# Mutating a nanobody against a Parcubacteria receiver domain

The surface covered by the nanobody comprised a helix bearing glutamates and small hydrophobic patches, a neighbouring strand, and a loop presenting a tryptophan. It belonged to a cyclic-phosphate processing Receiver domain-containing protein from the Parcubacteria group. All structures and binding effects described here were predicted by computation, not measured in a laboratory.

Target sequence: MKIFLDDQAWGDVREARVPRGWRVAVNFAEFKALIEESYETGDKVEAISFDNDLGEGSGELIEGVEIMKWLSERYPEIFRPEVEITVHSENVEAKRNMLGKIKFWQERVDELIAAKDRPDPWNELKVK

Starting nanobody: QVQLQESGGGVVGPGGSLRLACAFSGRIYAGLVVAWFRQTPGEERDFVAAIRGLSGLTSYGDFVEGRFTITRDNAKNTVNLQMNFLKPEDTADYYCAADTTGRIGDDFEYWGQGTQVTVSS

Predicted starting complex, target first:
């Protein structure tokens, strides 16, 4: 499964913005539902592309920060090297900040998996 | 697999109203999009309206001009198109379509059989 997370992908769906064969999520709720579907069906996450509107400057709840925290707590194996995580943004500062957070979790993935003390979420016996 | 069945087509006078329903069944996908398209003989399909199954976000074709409303009924597992202020130009076969990737395009994965809407003068 390849996931394209972008709240604007809906308004411009007739443009060739989303790569072919990717699943679209327009918010955190849809993203969570795609990850849960991946685990239920055994369609492993191979790639995630994030939007840059996930900045931290406003003091408001920022979906990208919340998504990263949720992934690191619930599904830390998403940060394994086999999963390609990218940011599709023209905002250079927001992209850099997001990539820095992704790198931070990727460097700690083995520690996060061990500390969570939970079954491998991609175990086929657990999909049911 | 998603299965689609349209209903609610018929004949109406100009300025009248119709409500189309699309009953969908099978597996519910995250990011499911349900849409309405229309087609007149010899022409390409026109996008009418779409709704995202989880978020409920909607999109409309330009020609709709606020006359149609797409809604979802979770209890009946249906997507409805309320069509008001109908014009003779709205006469077409109306198709329900679904896509599991969360996009709107000409290549929707699942299509219904269509329902005829006729606006007679």
């Amino acid at each position: 499964m390849k996931i394209f997370l972008d709240d604007q992908a809906w308004g411009d769906v007739r443009e060739a913005r989303v790569p072919r064969g990717w699943r679209v999520a327009v918010n955190f709720a849809e993203f969570k539902a795609l990850i849960e579907e991946s685990y239920e069906t055994g369609d492993k996450v191979e790639a995630i592309s994030f939007d840059n509107d996930l900045g931290e400057g406003s003091g408001e709840l920022i979906e990208g920060v919340e998504i990263m925290k949720w992934l690191s707590e619930r599904y830390p194996e998403i940060f394994r090297p086999e999963v390609e995580i990218t940011v599709h943004s023209e905002n250079v500062e927001a992209k850099r900040n997001m990539l820095g957070k992704i790198k931070f979790w990727q460097e700690r993935v083995d520690e996060l998996i061990a500390a969570k003390d939970r079954p491998d979420p991609w175990n086929e016996l657990k999909v049911k | 697999q998603v299965q689609l069945q349209e209903s609610g087509g018929g004949v109406v006078g100009p300025g009248g109203s119709l409500r189309l329903a699309c009953a969908f069944s099978g597996r519910i996908y995250a990011g499911l999009v349900v849409a309405w398209f229309r087609q007149t003989p010899g022409e390409e399909r026109d996008f009418v309206a779409a709704i995202r199954g989880l978020s409920g976000l909607t999109s409309y074709g330009d020609f709709v001009e606020g006359r149609f409303t797409i809604t979802r009924d979770n209890a009946k597992n249906t997507v409805n198109l309320q069509m008001n202020f109908l014009k003779p130009e709205d006469t077409a076969d109306y198709y329900c379509a679904a896509d599991t990737t969360g996009r709107i395009g000409d290549d929707f994965e699942y299509w219904g059989q269509g329902t005829q809407v006729t606006v007679s003068s």

Numbering runs sequentially along each chain, without an antibody scheme. Every trial mutated the nanobody and was compared with the best design so far.

## Trial 1: Arg27 to Gly, Tyr29 to Phe, Ser59 to Trp

In CDR1, Arg27 grazed target Glu37 and Thr41, and Tyr29 grazed target Arg23 and Glu37; Ser59 in CDR2 lay against target Trp10. Following these mutations, predicted binding was greatly reduced. No reliable complex emerged. A bulky indole may have crowded Trp10, but no mutation was tested alone.

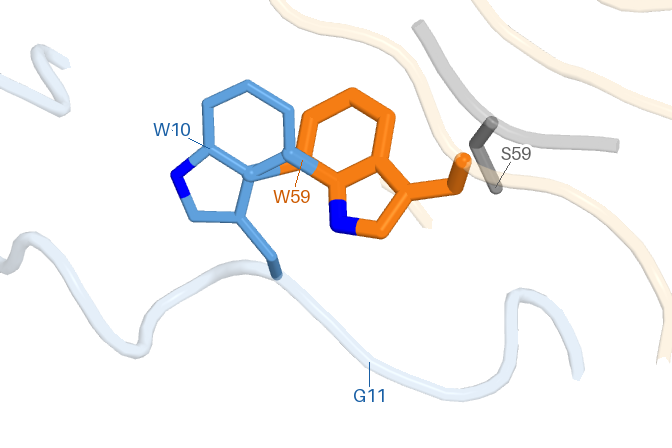
Ser59 to Trp near target Trp10 and Gly11, with the old side chain gray, the new one orange and target residues blue. The close-ups each come from a single predicted structure, whose polar contacts are dashed; the text counts only contacts that most of the models share.

## Trial 2: Arg27 to Gln, Ala30 to Leu, Arg52 to Asn

Besides Arg27, this trial changed two well-connected residues. Ala30 rested on target Ala33 and Leu34, its backbone hydrogen-bonding to Arg23 and Glu37. Arg52 in CDR2 contacted target Trp10 and Val26, hydrogen-bonded to the Val24 backbone and formed a salt bridge with Glu30. The mutations appeared to leave predicted affinity far lower, with no dependable placement. Asparagine lacks arginine's reach and charge, although leucine's bulk could also have been responsible.

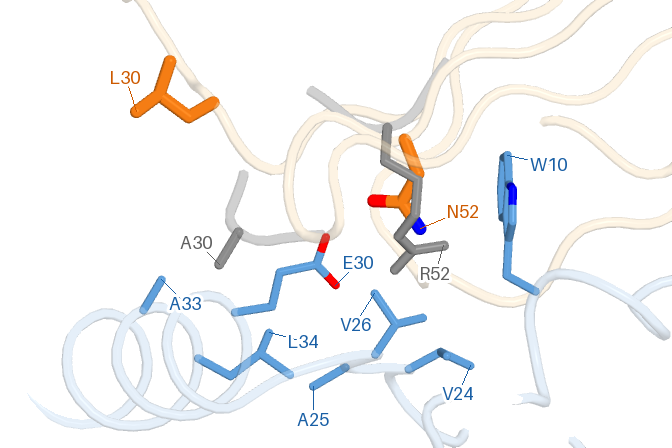
Ala30 to Leu and Arg52 to Asn, overlaid on the earlier pose, near target Trp10, Val24, Glu30 and Leu34.

## Trial 3: Thr101 to Ile

Thr101 in CDR3 leaned on target Arg23 and shared a backbone hydrogen bond with Val24. The variant was predicted to be a much worse binder and could not be docked with confidence. A larger side chain without a hydroxyl perhaps fitted poorly so close to the target strand.

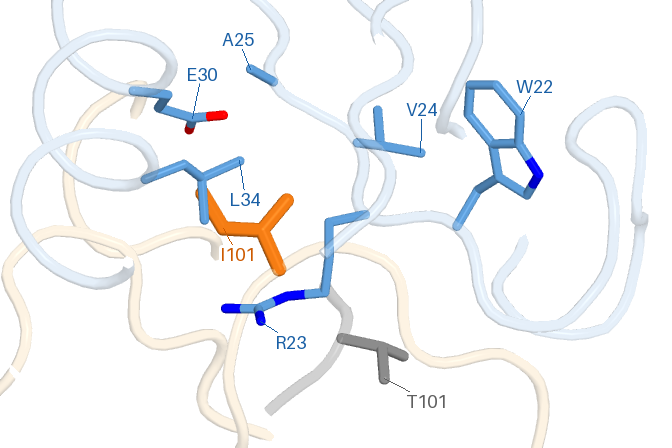
Thr101 to Ile near target Trp22, Arg23 and Val24.

## Trial 4: Thr101 to Ser

The same threonine, beside target Arg23 and Val24, instead lost its methyl group. Following this mutation, modelled binding was enhanced, and Ser101 was carried forward. It kept the Val24 bond but left Arg23, while binder Arg103 gained a hydrogen bond to the target Val18 backbone. The smaller residue may have let the loop settle differently.

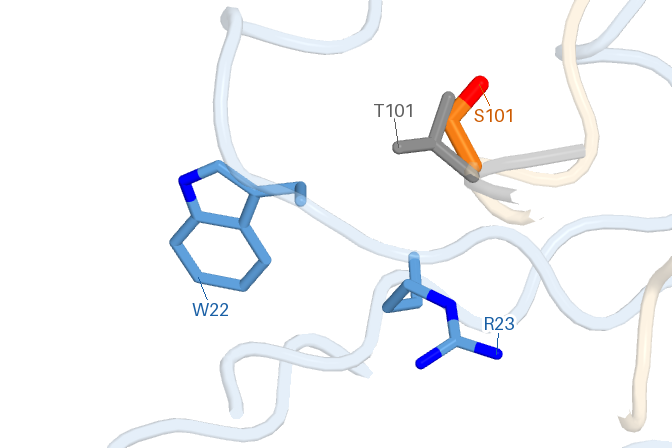
Thr101 to Ser near target Trp22 and Arg23.

## Trial 5: Leu57 to Ile

Leu57 in CDR2 now contacted target Trp10 and Val26. The mutation seemed to leave predicted affinity about where it was, and was not retained. Isoleucine held Trp10 but not Val26, and binder Ser55 lost its backbone bond to target Glu30. Either hydrophobic isomer apparently served against the tryptophan.

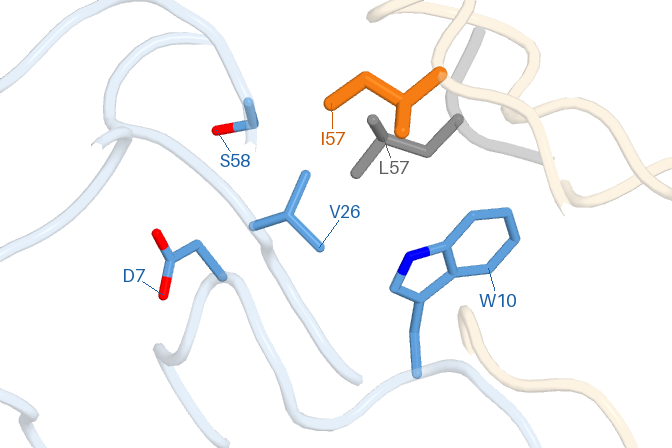
Leu57 to Ile near target Trp10 and Val26.

## Trial 6: Leu57 to Ile, Ile104 to Pro, Asp106 to Tyr

The Leu57 mutation was joined by two in CDR3. Ile104 contacted target Trp10, Gly11 and Val13 and made a backbone hydrogen bond with Trp10; Asp106 only brushed Val13. The computed verdict was a much worse binder, with no trustworthy pose. Since Ile57 alone had been tolerated, suspicion fell on the CDR3 pair.

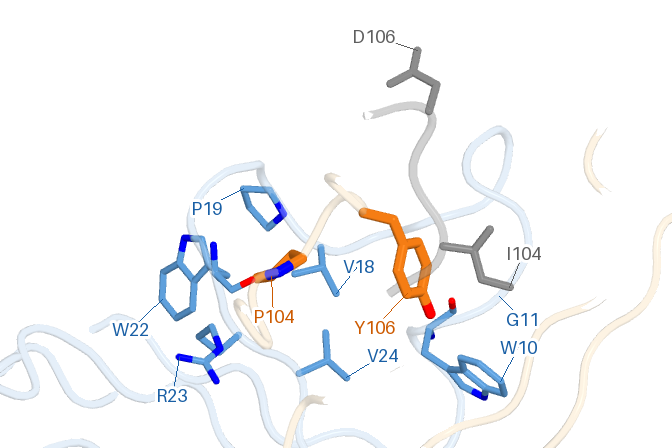
Ile104 to Pro and Asp106 to Tyr, overlaid on the earlier pose, near target Trp10, Gly11 and Val18.

## Trial 7: Ser101 to Thr, Ile104 to Pro, Asp106 to Tyr

The same CDR3 pair, beside the target's tryptophan loop, accompanied a reversal of Ser101, which bonded to target Val24. Following these mutations, predicted binding fell sharply. Thr101 kept that bond and Tyr106 still only brushed Val13, but Pro104 traded its predecessor's contacts for target Ala9. Binder Leu54 reached target Leu34, while Ala30 lost Arg23, Ala33 and Leu34, suggesting that the whole nanobody had shifted.

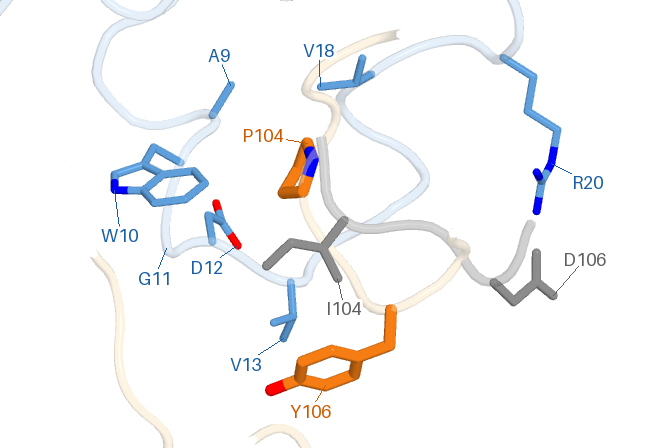
Ile104 to Pro and Asp106 to Tyr near target Ala9, Trp10 and Val13.

## Trial 8: Gly31 to Ser, Leu57 to Ile, Ser101 to Thr

Gly31 in CDR1 scarcely met target Val24, Leu57 lay on Trp10 and Val26, and Ser101 bonded to Val24. Together the mutations appeared to leave predicted affinity higher, and all three were carried forward.

Ser31 hydrogen-bonded to target Arg23, Thr101 again leaned on that arginine, and Ile57 contacted Trp10. Binder Arg27 gained a salt bridge with target Glu37 and Arg52 pressed against Glu30, although Ala30, Ser55 and Ile104 lost backbone bonds to target Arg23, Glu30 and Trp10, respectively. The new hydroxyl was a plausible contributor, but its effect was not isolated.

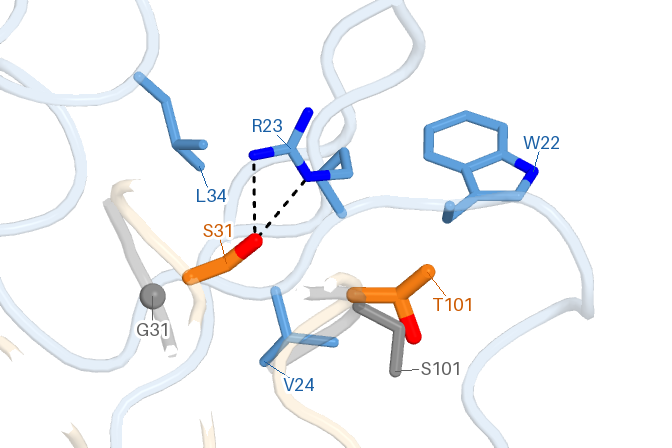
Ser101 to Thr and Gly31 to Ser near target Arg23, Val24 and Leu34.

## Trial 9: Ile104 to Pro

Ile104 now touched only target Trp10. With proline alone, the design was predicted to bind much more weakly. Pro104 lay against target Glu15 and Val18 instead, and binder Ile57 also lost Trp10. Uncovering the tryptophan was a likely cost.

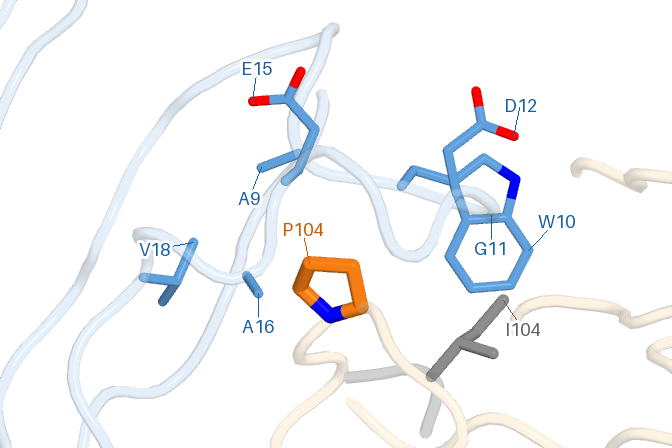
Ile104 to Pro near target Trp10, Glu15 and Val18.

## Trial 10: Ser55 to Thr

Ser55 in CDR2 lay against target Glu30 and hydrogen-bonded to it. Following the mutation, modelled binding was essentially unaltered, and serine stayed. Threonine made the same contacts, presumably because it preserved the hydroxyl.

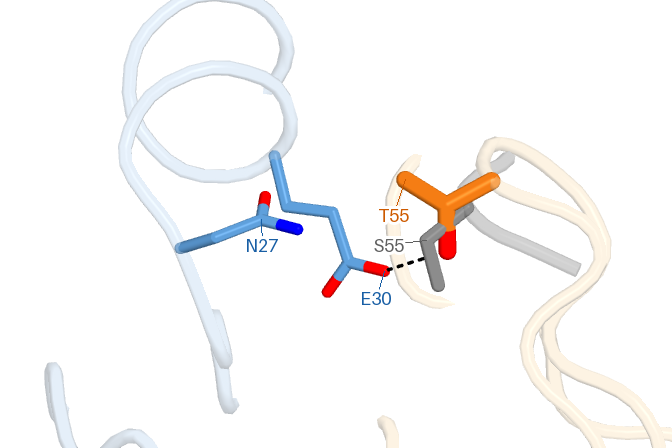
Ser55 to Thr near target Asn27 and Glu30.

## Trial 11: Asp107 to Tyr

Asp107 in CDR3 formed a salt bridge with target Arg20. Tyrosine seemed to leave predicted affinity roughly unchanged and was not adopted. It found no steady partner, binder Arg27 approached the like-charged target Arg23, and Arg52 lay less closely against Glu30. The lost bridge apparently contributed little.

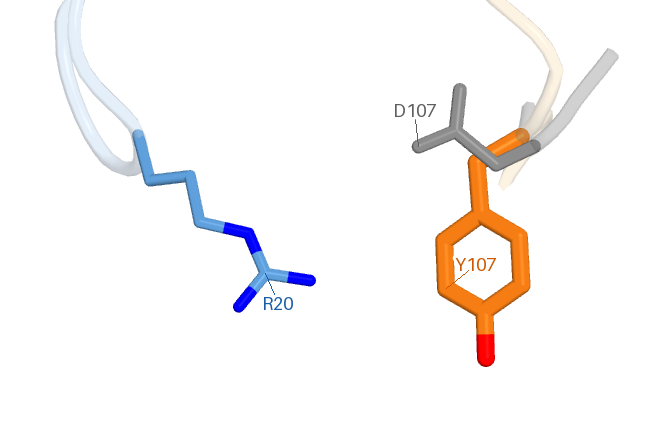
Asp107 to Tyr near target Arg20.

## Trial 12: Gly102 to Pro

Gly102 in CDR3 made only glancing contact with target Trp10 and Val24. The variant was modelled as a far worse binder, without a credible pose. Proline's ring may have forbidden a backbone shape needed beside the bond from Thr101 to target Val24.

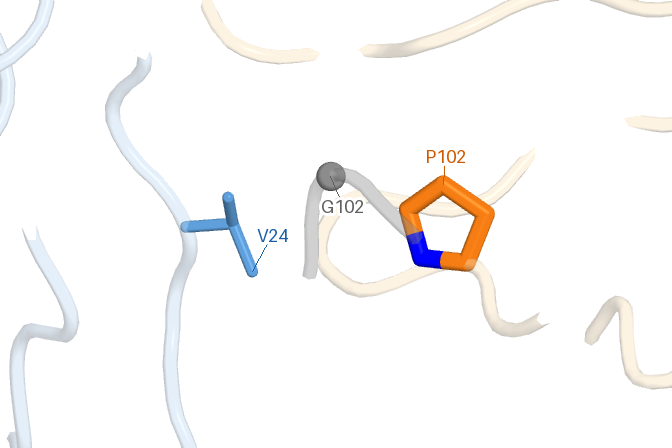
Gly102 to Pro, overlaid on the earlier pose, near target Val24.

## Trial 13: Val34 to Leu, Ile104 to Pro, Asp106 to Tyr

Binder Val34 in CDR1 and Asp106 had no steady target contact, while Ile104 rested on target Trp10. Following these mutations, predicted binding was about the same, and none was kept. Binder Leu34 remained clear of the target, but Pro104 contacted target Ala9, Trp10, Gly11, Glu15 and Val18, and Tyr106 hydrogen-bonded to Asp12. Retaining Trp10 may explain why proline was tolerated here, though which companion mutation permitted this was unresolved.

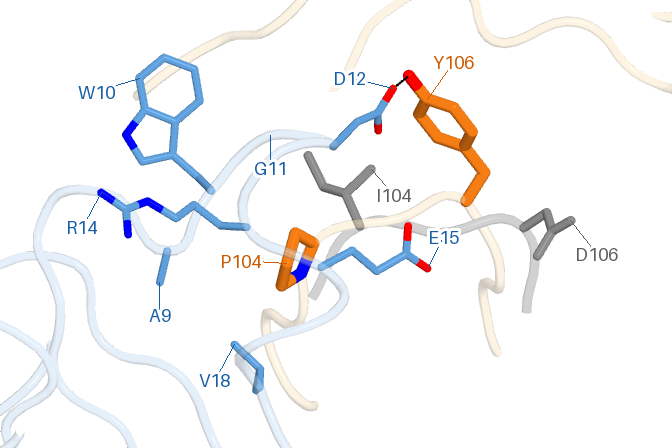
Ile104 to Pro and Asp106 to Tyr near target Trp10, Asp12, Glu15 and Val18.

## Trial 14: Ala30 to Asn, Arg52 to Tyr, Ile104 to Tyr

Ala30 contacted target Ala33, Leu34 and Glu37; Arg52 engaged Trp10, Val24, Val26 and Glu30; and Ile104 touched Trp10. The combination appeared to leave predicted affinity far lower, and no convincing complex formed. As in trial 2, position 30 grew and the Glu30 salt bridge was removed, but individual effects could not be separated.

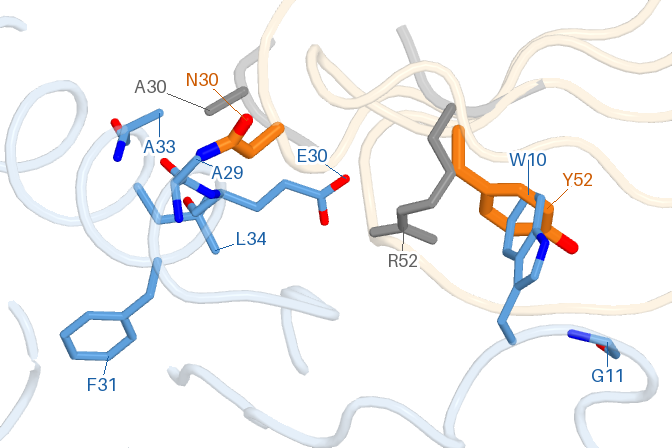
Arg52 to Tyr and Ala30 to Asn, overlaid on the earlier pose, near target Trp10, Glu30, Ala33 and Leu34.

## Trial 15: Val33 to Ser

Val33 in CDR1 sat against target Trp10. The serine variant was predicted to be a much poorer binder, and its placement was uncertain. A small polar side chain probably could not replace valine's hydrophobic contact with the indole.

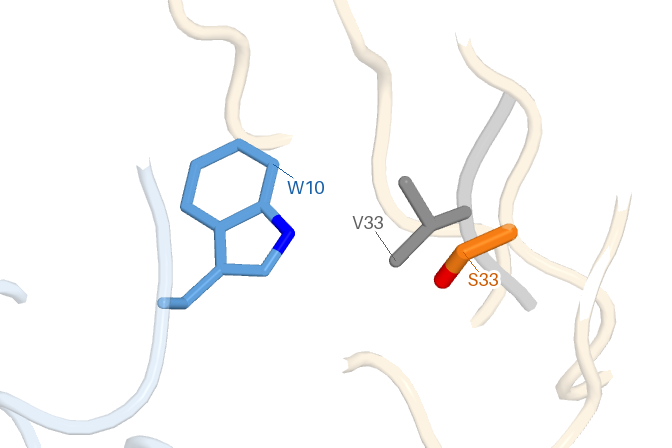
Val33 to Ser near target Trp10.

## Trial 16: Ser31 to Gln

Ser31 hydrogen-bonded to target Arg23. Following the mutation, computed binding was greatly reduced. Glutamine lost that bond and lay against target Leu34, while binder Ala30 lost target Ala33 and Leu34, and Tyr29 met Arg23. The longer side chain seemed to have displaced CDR1.

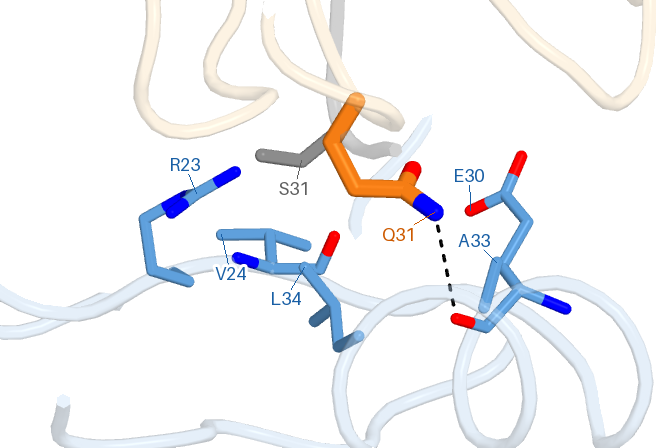
Ser31 to Gln near target Arg23, Ala33 and Leu34.

## Trial 17: Leu54 to Val

Leu54 in CDR2 rested on target Glu30. The mutation appeared to leave predicted affinity higher, and it was retained. Valine contacted both Glu30 and Ala33, although binder Thr101 lost its contact with target Arg23 and Arg27 drew near that like charge. The shorter side chain may have fitted the helix more snugly.

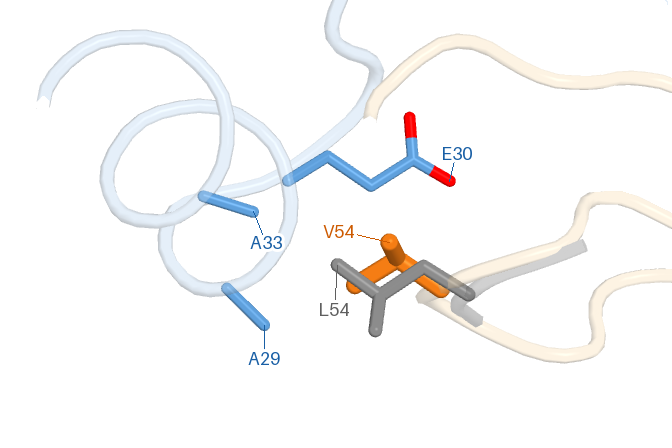
Leu54 to Val near target Ala29, Glu30 and Ala33.

## The resulting design

The best design overall came from trial 17 and differed from the start by Gly31 to Ser, Leu54 to Val and Leu57 to Ile. It was predicted to bind far better than the starting nanobody, with moderate confidence in the modelled interface.

Final nanobody: QVQLQESGGGVVGPGGSLRLACAFSGRIYASLVVAWFRQTPGEERDFVAAIRGVSGITSYGDFVEGRFTITRDNAKNTVNLQMNFLKPEDTADYYCAADTTGRIGDDFEYWGQGTQVTVSS

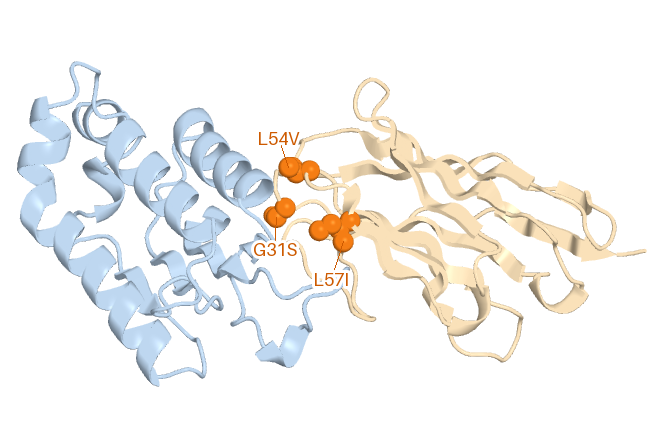
The final complex, with the target pale blue, the binder pale orange and side chains that differ from the start as orange spheres.

## What the target wants from a binder

Along the target helix, the predictions favored compact binder residues, Ala30 and Val54, against target Ala33 and Leu34. Target Glu30 was served by Arg52 and a hydroxyl at position 55, and Glu37 by Arg27. Along the strand, they favored Ser31 beside target Arg23, with backbone bonds from Thr100 to Arg23 and from serine or threonine at position 101 to Val24.

Target Trp10 appeared to want hydrophobic neighbours: leucine or isoleucine at binder position 57, Val33 and Ile104, although only Ile57 clearly contacted it in the final model. The predictions disfavored glutamine at 31, serine at 33, isoleucine at 101, proline at 102 and, in most settings, proline at 104. Enlarging Ala30 and replacing Arg52 also fared badly, but these were only tested together.